# Mutations in a minibinder against a Frankiaceae AAA domain-containing protein

The target, an AAA domain-containing protein from Frankiaceae, or possibly one domain of it: MTRPPAGPRPSPRGRVRLGLWGATSSGKTTLMAAMQLAAIQHKPREPGGRHVRWTITSADRATGSALERLRSTLVQDHRFPPATLANTPLRLIFEGRVLRPGSSPARPRPERTPPIDFTLDFLDVSGALYYRGGGSGGSEISTLDGGSGSGSGGGGGGGGVEDDGLRFDDDETSAPTPARRPPDRGAAQHEELVDHLVRCDGIVLLFDPIRERDRADGDNYAYFDAMINRVLEKVRTAGRSRGGLLPHHLAVCVTKFDDPRVLGVALDGRLNTLANGSGPPRIESDVAHRYFDQLCNRSTGASHLRDAIGGFFDPSRVRFYATSSIGLFVGPDGRFNPVDYSNIVMTGGVPRIRGRVAPMNVLEPVVGLVTRINGERR

The starting 64-residue minibinder: MTIEELEKSDNDGKLPEDELKEYLKAFGLDEYSAKEVSAALSRSGVTDKESVIFNLFFMEVLKQ

The predicted pose of the binder on its target:
């Protein structure tokens, strides 16, 4: 007697694929390393409750080597790594095993239920959005605001990707017809990222609130807009849209929630609902959502991003999180001091990590996505 | 460096300890010494008055 087929569901293998996405320097690689640290630090905390033990492995040697170096920089050297310029894909494999009550490290007693299994894929093609955003590159071209055409959008990635191995042919092919440019590596990289996002079941989108304060060109929105229209077009052409929207689940992660510049927008009242105790407070998803809304009230770029998210995704599939890859400072006695919360110390004008790296809320976004995706597949 | 520059640097944008004590009371943080709070803020590079005030809001929330 065969089991009832799970076949009608789009992904019968149960293997969920998540994509990690965000603007350049939004902390994507650091977040992946922080997820690995958080899995090691996760302890059973609820008497009688179920705990999930996460094992996070690198899918290949390149991923393993890159993240090991990054973890060492954070934990052993107490330094922030430089902005990543690598274009190497990184892939993590997550396996979660539900533990029976009474389990301990010495006597692990996993339940017989199947493990929770998914992948988190990161494909960073730096500069790709800037090539396609028409801020050509160059961008900045221009910056002027105001309307000097589309120049504003390219600033960042600057025209031409830094590793642009192709040059504009200034010469030889300029017949009386418009000059033809050699194929743009950035355009190919852009399309690769689009195809990658199309294949994901869920997306973790990093939103860097510091960029919203400091940006001249609306980094989070421009980065999103340049890619997401193309993703939706491909999804629709393949007949996979859902009521005209993307079928993806989305986790919006407000990053760098340990940075005093980020925390200056915190909402009264809502943060007062944090759990009490001797450890650092936790930021719940509804608080993260309200914080994001407050940013939108103060930033046109953030407001445009919120509108675009609402226009492309099913709102029932969108959740908000506040994350910190380094966490808040906890003294050697294990007690949290609210007036001495920062895990950042300035040494000679250079920021360093002060205490133990204790990532905050870095696993919850991916666990939440997988849980919801798997629940809908059943 | 001139005397005028030193005086402006010392006075502009900084929050004197006496004034910090008053802000701590207003934020319900008066159980902490102004010296302790000032040291914590300086350690993380927060020295100007506006940034100090933003941090006091967050410290009040974290006190929960």
């Amino acid at each position: 007697m065969t089991r009832p087929p799970a076949g009608p569901r789009p992904s019968p293998r149960g293997r969920v694929r998540l994509g990690l996405w965000g603007a350049t320097s939004s902390g994507k690689t650091t977040l992946m390393a922080a997820m690995q640290l958080a899995a090691i630090q996760h302890k059973p905390r609820e008497p009688g409750g179920r705990h999930v033990r996460w094992t996070i492995t690198s899918a290949d040697r390149a991923t393993g080597s890159a993240l090991e170096r990054l973890r060492s920089t954070l934990v052993q050297d107490h330094r922030f790594p430089p902005a990543t310029l690598a274009n190497t894909p990184l892939r993590l494999i997550f396996e979660g095993r539900v533990l029976r009550p009474g389990s301990s490290p010495a006597r692990p007693r996993p339940e017989r239920t199947p493990p929770i299994d998914f992948t988190l894929d990161f494909l960073d093609v730096s500069g790709a959005l800037y090539y396609r955003g028409g801020g050509s590159g160059g961008s900045e071209i221009s910056t002027l605001d105001g309307g000097s055409g589309s120049g504003s959008g390219g600033g960042g990635g600057g025209g031409g990707v830094e590793d642009d191995g192709l040059r504009f042919d200034d010469d030889e092919t300029s017949a009386p017809t418009p000059a033809r440019r050699p194929p743009d590596r950035g355009a190919a990289q852009h399309e690769e990222l689009v195809d990658h996002l199309v294949r994901c079941d869920g997306i973790v989108l990093l939103f860097d609130p510091i960029r919203e304060r400091d940006r001249a060109d609306g980094d989070n929105y421009a980065y999103f807009d340049a890619m997401i229209n193309r993703v939706l077009e491909k999804v629709r052409t393949a007949g996979r849209s859902r009521g005209g929207l993307l079928p993806h689940h989305l986790a919006v992660c407000v990053t760098k929630f340990d940075d005093p510049r980020v925390l200056g927008v915190a909402l009264d009242g809502r943060l007062n609902t944090l759990a009490n105790g001797s450890g650092p407070p936790r930021i719940e998803s509804d608080v993260a959502h309200r914080y994001f809304d407050q940013l939108c009230n103060r930033s046109t770029g953030a407001s445009h991003l919120r509108d675009a998210i609402g226009g492309f995704f099913d709102p029932s599939r969108v959740r908000f999180y506040a994350t910190s890859s380094i966490g808040l400072f906890v003294g050697p006695d294990g007690r949290f001091n609210p007036v001495d919360y920062s895990n950042i110390v300035m040494t000679g004008g250079v920021p360093r990590i002060r205490g133990r790296v204790a990532p905050m809320n870095v696993l919850e976004p991916v666990v939440g996505l997988v849980t919801r995706i798997n629940g809908e597949r059943r | 460096m001139t005397i005028e520059e030193l005086e402006k640097s010392d006075n502009d944008g900084k929050l004197p300890e006496d004034e910090l004590k008053e802000y701590l009371k207003a934020f319900g943080l008066d159980e902490y010494s102004a010296k302790e709070v000032s040291a914590a803020l300086s350690r993380s590079g927060v020295t100007d008055k506006e940034s100090v005030i933003f941090n006091l809001f967050f410290m009040e929330v974290l006190k929960q």

The site combines a helical stretch of the target around Pro260 with loops that include Leu271, Pro281 and the run from Phe336 to Ser342. It is largely nonpolar, with charged residues such as Asp340 and Arg354 alongside. The binder meets it mainly through helices 3 and 4.

All structures and effects on binding here are computed, not measured, and reflect how a structure prediction model rates the interface. Each round mutates the best design so far, called the reference, and is compared with it.

## Round 1: L62G

Leu62, on binder helix 4, lies against the target's Pro281, Phe336, Pro338 and Tyr341. With glycine there, the design scores below the reference and cannot be placed confidently on the target. Glycine removes the nonpolar side chain and tends to loosen helices, and either effect could be responsible.

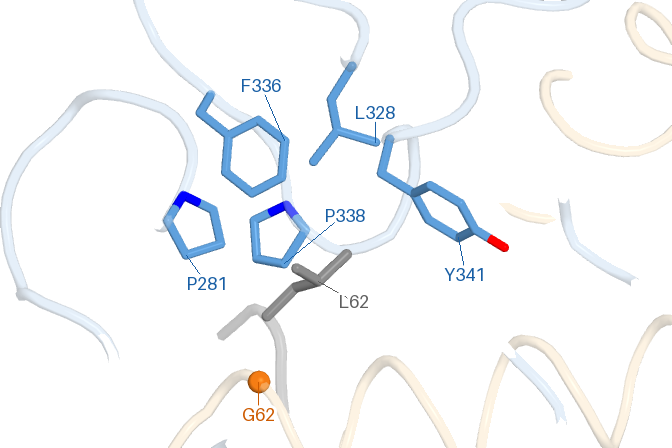
L62G overlaid on the reference pose, with the old side chain gray, the new residue orange, and target residues including Pro281, Phe336 and Tyr341 blue. These views use one predicted model apiece and draw its polar contacts as dashes; the text counts only contacts that most of the models share.

## Round 2: R43M

Arg43, on binder helix 3, forms a salt bridge with the target's Asp340 and a backbone hydrogen bond with Met346, while touching Val345 and the similarly charged Arg354. Methionine is predicted to destabilize the complex. No reliable pose emerges, but losing the salt bridge probably costs more than easing repulsion from Arg354 gains.

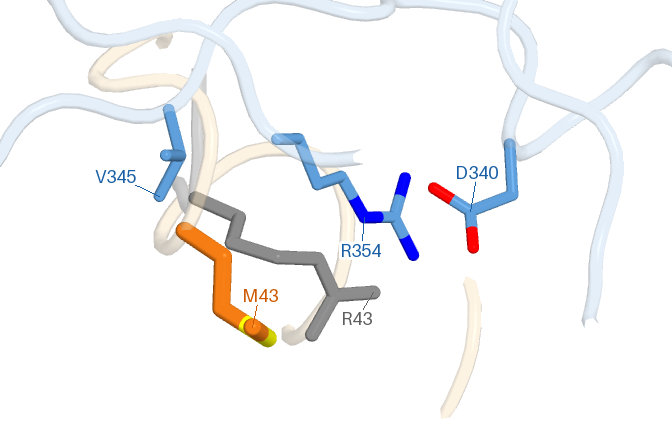
R43M superimposed on the reference pose, beside target Asp340, Val345 and Arg354.

## Round 3: F54V and F57H

On binder helix 4, Phe54 only grazes target Gly264, and Phe57 has no consistent partner. The double mutant comes out behind in the prediction, with its placement uncertain. Such sparse contacts do not explain the loss, and neither mutation can be singled out.

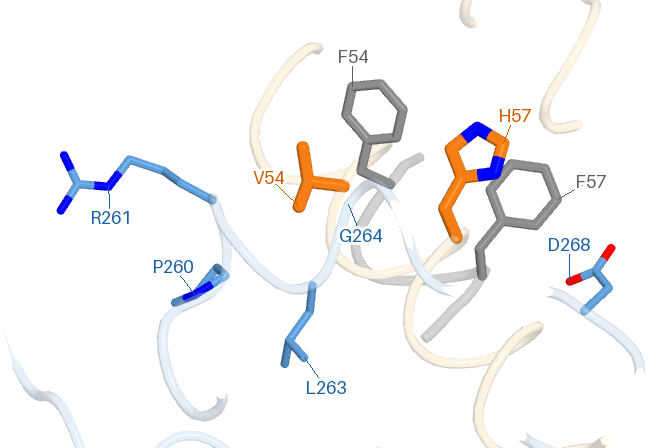
F54V and F57H overlaid on the reference pose, near target Pro260, Gly264 and Asp268.

## Round 4: Q64S

Gln64, the binder's terminal loop residue, rests against target Asn272. Serine leaves predicted affinity about the same, so the reference is retained. Ser64 brushes target Leu271, and binder Arg43 stops packing against Arg354. The Asn272 contact appears to matter little.

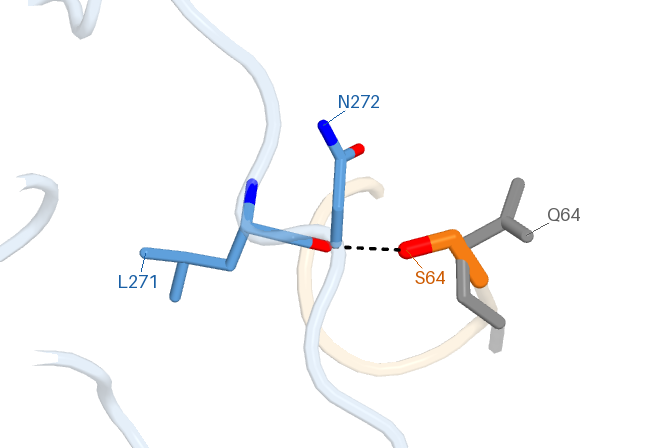
Q64S with target Leu271 and Asn272.

## Round 5: V37I and L62F

Val37, on binder helix 3, touches target Val339, while Leu62 sits among Pro281, Phe336, Pro338 and Tyr341. When both are enlarged, the modelled interface deteriorates, leaving no dependable pose. Crowding at either position is plausible, but their effects cannot be separated.

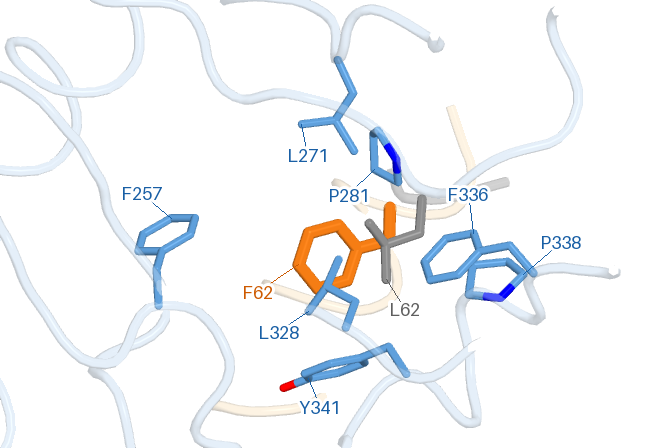
L62F among target residues including Pro281, Leu328, Phe336 and Tyr341.

## Round 6: F57T

Binder Phe57, which makes no lasting contact with the target, now changes alone. Predicted affinity falls with threonine, and the binder's position becomes uncertain. Contacts offer no explanation, although a β-branched residue may suit helix 4 less well.

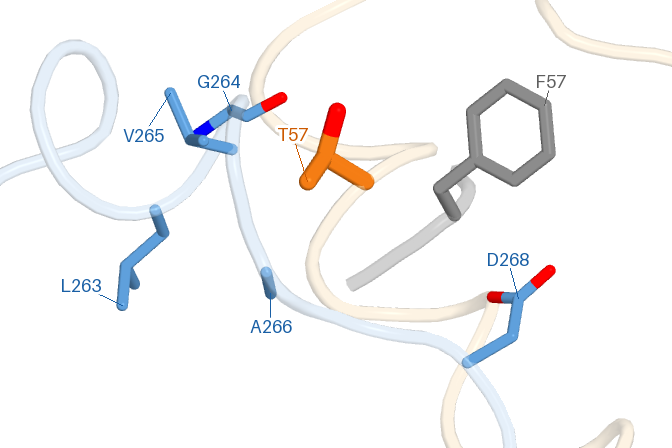
F57T placed on the reference pose, near target Leu263, Gly264 and Asp268.

## Round 7: R43Y and M59R

Binder Arg43 pairs with target Asp340, and Met59, on helix 4, covers Pro338, Val339 and Tyr341. The variant scores below the reference and has no trustworthy pose. Tyrosine gives up the salt bridge, while arginine brings charge to a nonpolar patch, so either could be at fault.

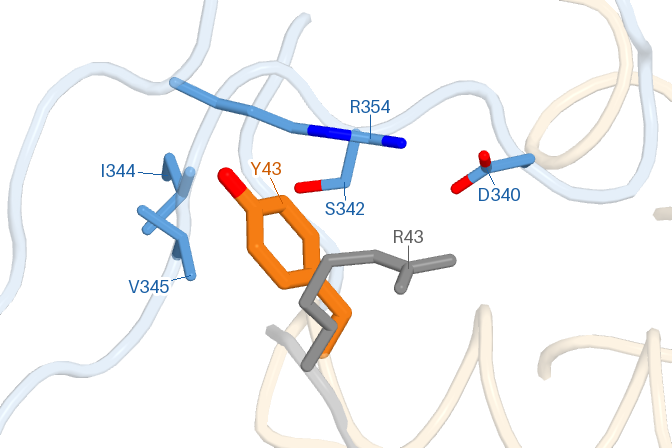
R43Y overlaid on the reference pose, with target Asp340, Val345 and Arg354.

## Round 8: F58V

Phe58, on binder helix 4, leans against target Tyr341. Valine comes out ahead in the prediction, and this design becomes the reference.

The binder shifts, and Val58 reaches the target's Pro260 and Leu263 as well as Tyr341. Binder Phe57 and Val61 both gain contact with Leu267. A smaller nonpolar side chain may let the helix settle where the ring held it away.

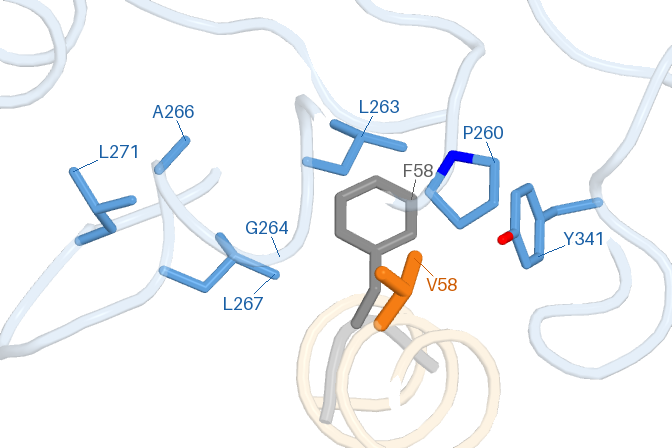
F58V amid target residues including Pro260, Leu263, Leu267 and Tyr341.

## Round 9: N55Y

Asn55, on binder helix 4, touches target Pro260 and hydrogen-bonds to Tyr341. With tyrosine, the modelled interface deteriorates and no convincing pose remains. The bulky ring probably cannot reproduce the short amide's hydrogen bond.

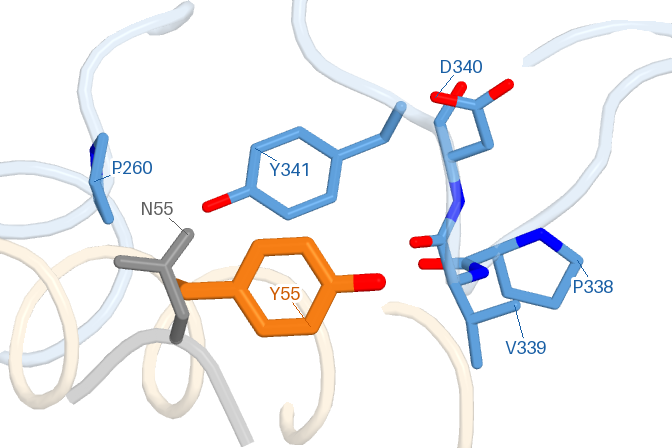
N55Y superimposed on the reference pose, beside target Pro260, Val339 and Tyr341.

## Round 10: S51D and F54A

Neither Ser51 nor Phe54, both on binder helix 4, consistently touches the target in the reference. Predicted affinity rises sharply when they become aspartate and alanine, and both mutations are carried forward.

Asp51 forms a salt bridge with target Arg213, and Ala54 fits against Gly264. Target Pro260 also gains a contact from binder Ser44 and a hydrogen bond to its backbone from Asn55. Charge pairing and a closer approach with less bulk could both contribute, but neither mutation is tested alone.

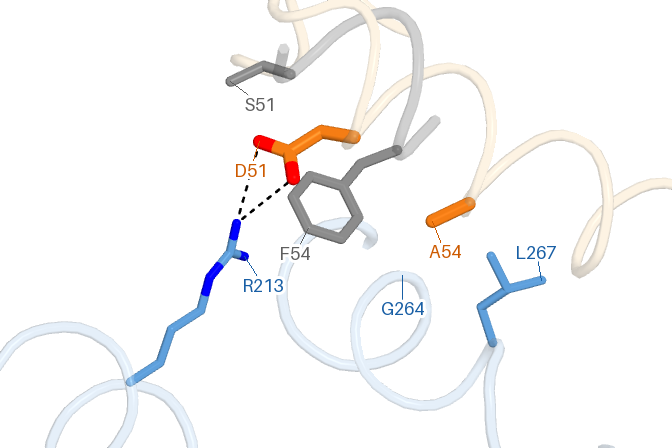
S51D and F54A with target Arg213, Gly264 and Leu267.

## Round 11: R43K and N55S

Binder Arg43 holds its salt bridge to target Asp340, while Asn55 hydrogen-bonds to both Tyr341 and the Pro260 backbone. This pair of substitutions scores far below the reference.

Lys43 keeps the salt bridge and Ser55 keeps the Tyr341 bond, but Ser55 and binder Ser44 lose touch with Pro260, and Lys43 does not pack against Arg354. New contacts from binder Asp51 to Arg261 and Val61 to Leu267 do not compensate. Serine may be too short to bridge both partners, though lysine could share the blame.

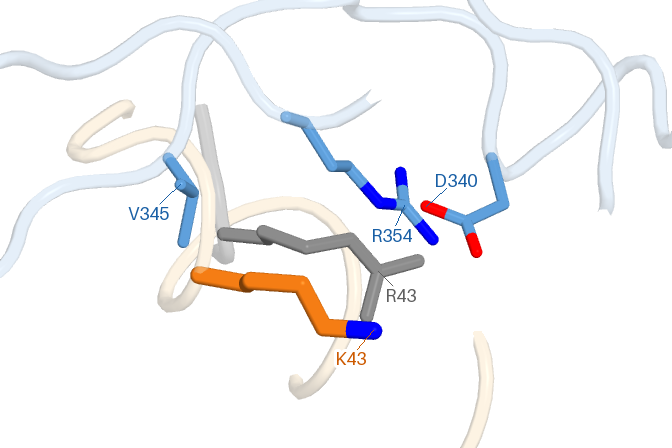
R43K beside target Asp340, Val345 and Arg354.

## Round 12: F57N

In the current reference, binder Phe57 has no persistent target contact. Asparagine is predicted to destabilize the complex greatly, and the binder cannot be positioned reliably. Again the contacts give no reason. The ring may support the binder's own fold, and asparagine is a poor helix former.

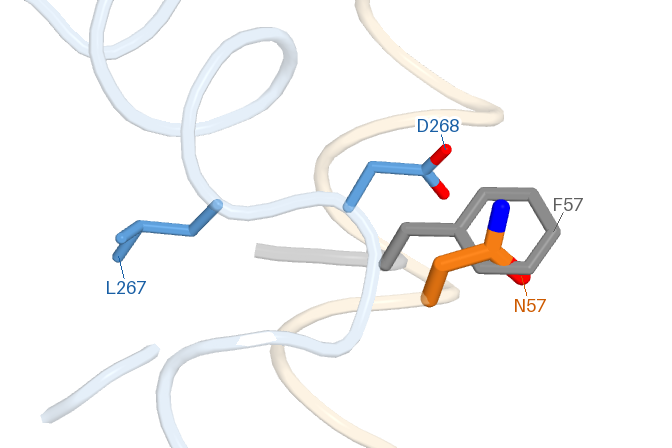
F57N near target Leu267 and Asp268.

## Round 13: L62F

Binder Leu62 still contacts the target's Pro281, Phe336, Pro338 and Tyr341. With phenylalanine as the only change, the modelled interface improves, giving a new reference.

Phe62 keeps those partners and adds Leu263, Thr273, Ile283 and Leu328. Filling this mostly nonpolar pocket apparently outweighs losing the salt bridge from binder Asp51 to Arg213 and the packing of Arg43 against Arg354. The contrast with round 5 could reflect either the absence of V37I or the helix 4 mutations adopted since.

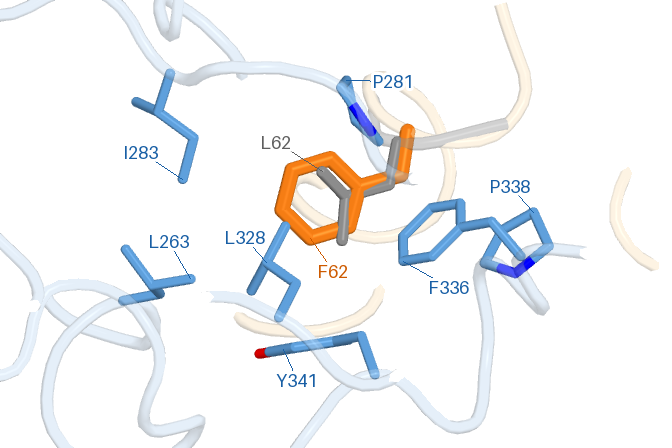
L62F among target residues including Leu263, Ile283, Leu328 and Phe336.

## Round 14: F57R

Binder Phe57 now rests against target Asp268. Arginine comes out far behind in the prediction, without a credible pose. Although it could in principle pair with the aspartate, the result suggests that the ring's shape or nonpolar character matters more here than complementary charge.

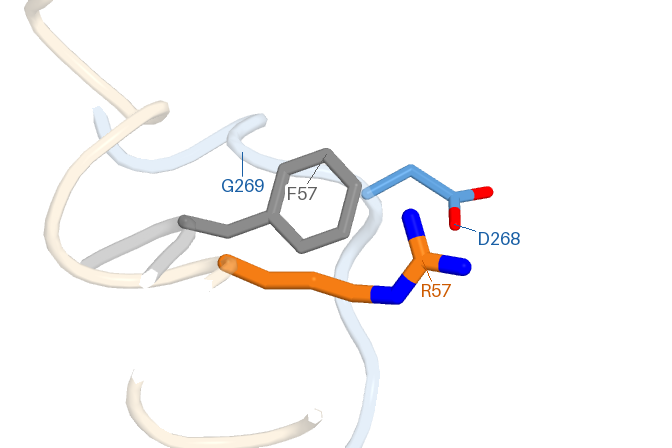
F57R overlaid on the reference pose, beside target Asp268 and Gly269.

## Round 15: N55Y

Binder Asn55 lies against target Pro260 and hydrogen-bonds to its backbone and to Tyr341. In this background, tyrosine scores below the reference.

The binder moves, and Tyr55 contacts Pro260, Val339 and Tyr341. It hydrogen-bonds to the Val339 backbone and has a backbone-mediated bond with Tyr341, but none with Pro260. Binder Asp51 regains Arg213 and touches Arg261, and Arg43 meets Arg354 again. However, binder Val37, Ser44 and Ala54 separate from Val339, Pro260 and Gly264, respectively. Accommodating the ring seems to disturb the wider fit.

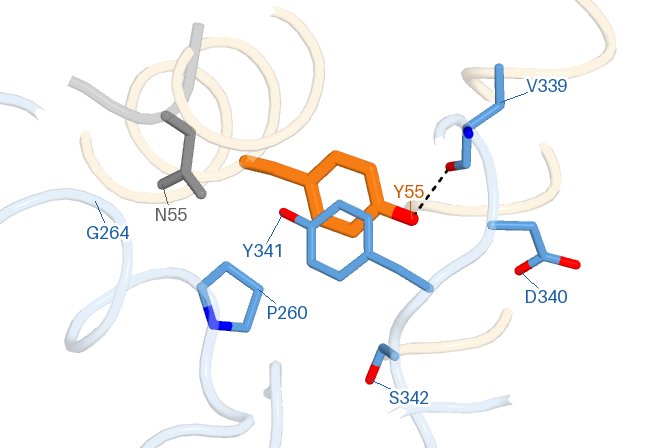
N55Y with target Pro260, Gly264, Val339 and Tyr341.

## Round 16: N55Y and V61S

Binder Asn55 links target Pro260 and Tyr341, while Val61, further along helix 4, touches Gly269 and Leu271. Predicted affinity falls steeply when both change, and no pose is well supported. The drop exceeds that for N55Y alone, suggesting that valine's nonpolar contacts matter, at least alongside Tyr55.

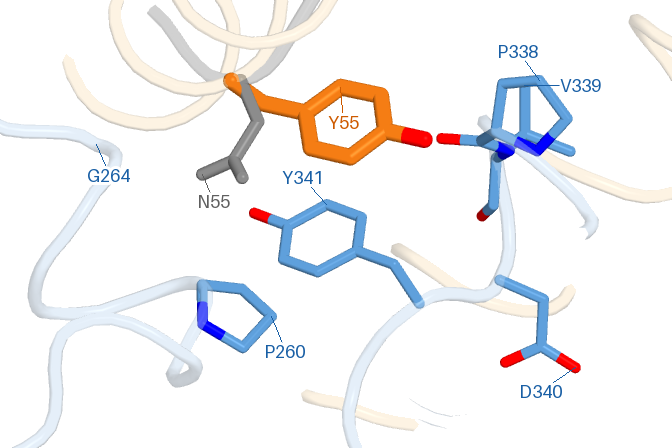
N55Y placed on the reference pose, near target Pro260, Val339 and Tyr341.

## The resulting design: S51D, F54A, F58V and L62F

The best design comes from round 13. It scores far above the starting binder, and its interface is predicted with confidence.

Its sequence: MTIEELEKSDNDGKLPEDELKEYLKAFGLDEYSAKEVSAALSRSGVTDKEDVIANLFVMEVFKQ

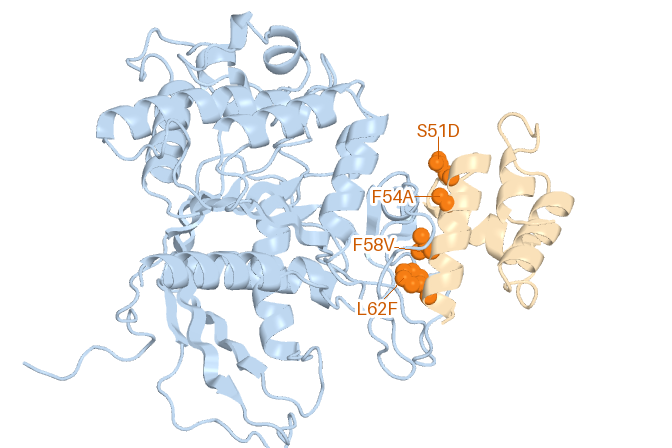
The whole final complex, with the target pale blue, the binder pale orange, and the S51D, F54A, F58V and L62F side chains as orange spheres.

## What this target wants from a binder

The predictions favor a largely nonpolar face on helix 4, with side chains sized to the surface. Phenylalanine at 62 fills the pocket lined by target Pro281, Ile283, Leu328 and Phe336, at least with the smaller Val58 and Ala54 in place. Binder Met59 covers Pro338, Val339 and Tyr341, and Val61 meets Leu271. Asp51 and Ala54 are supported only as a pair, and the bridge to target Arg213 is absent from the final model.

For polar contacts, the predictions favor asparagine at 55, linking the target's Pro260 backbone to Tyr341, and arginine at 43, paired with Asp340. They also favor keeping Phe57, despite its scant target contact, since every variant replacing it scores lower.

They argue against glycine at 62, tyrosine at 55, methionine at 43, polar or charged residues at 57, and probably serine at 61. V37I, R43K, R43Y, F54V, N55S and M59R appear only in unfavorable pairs, so their individual effects remain open.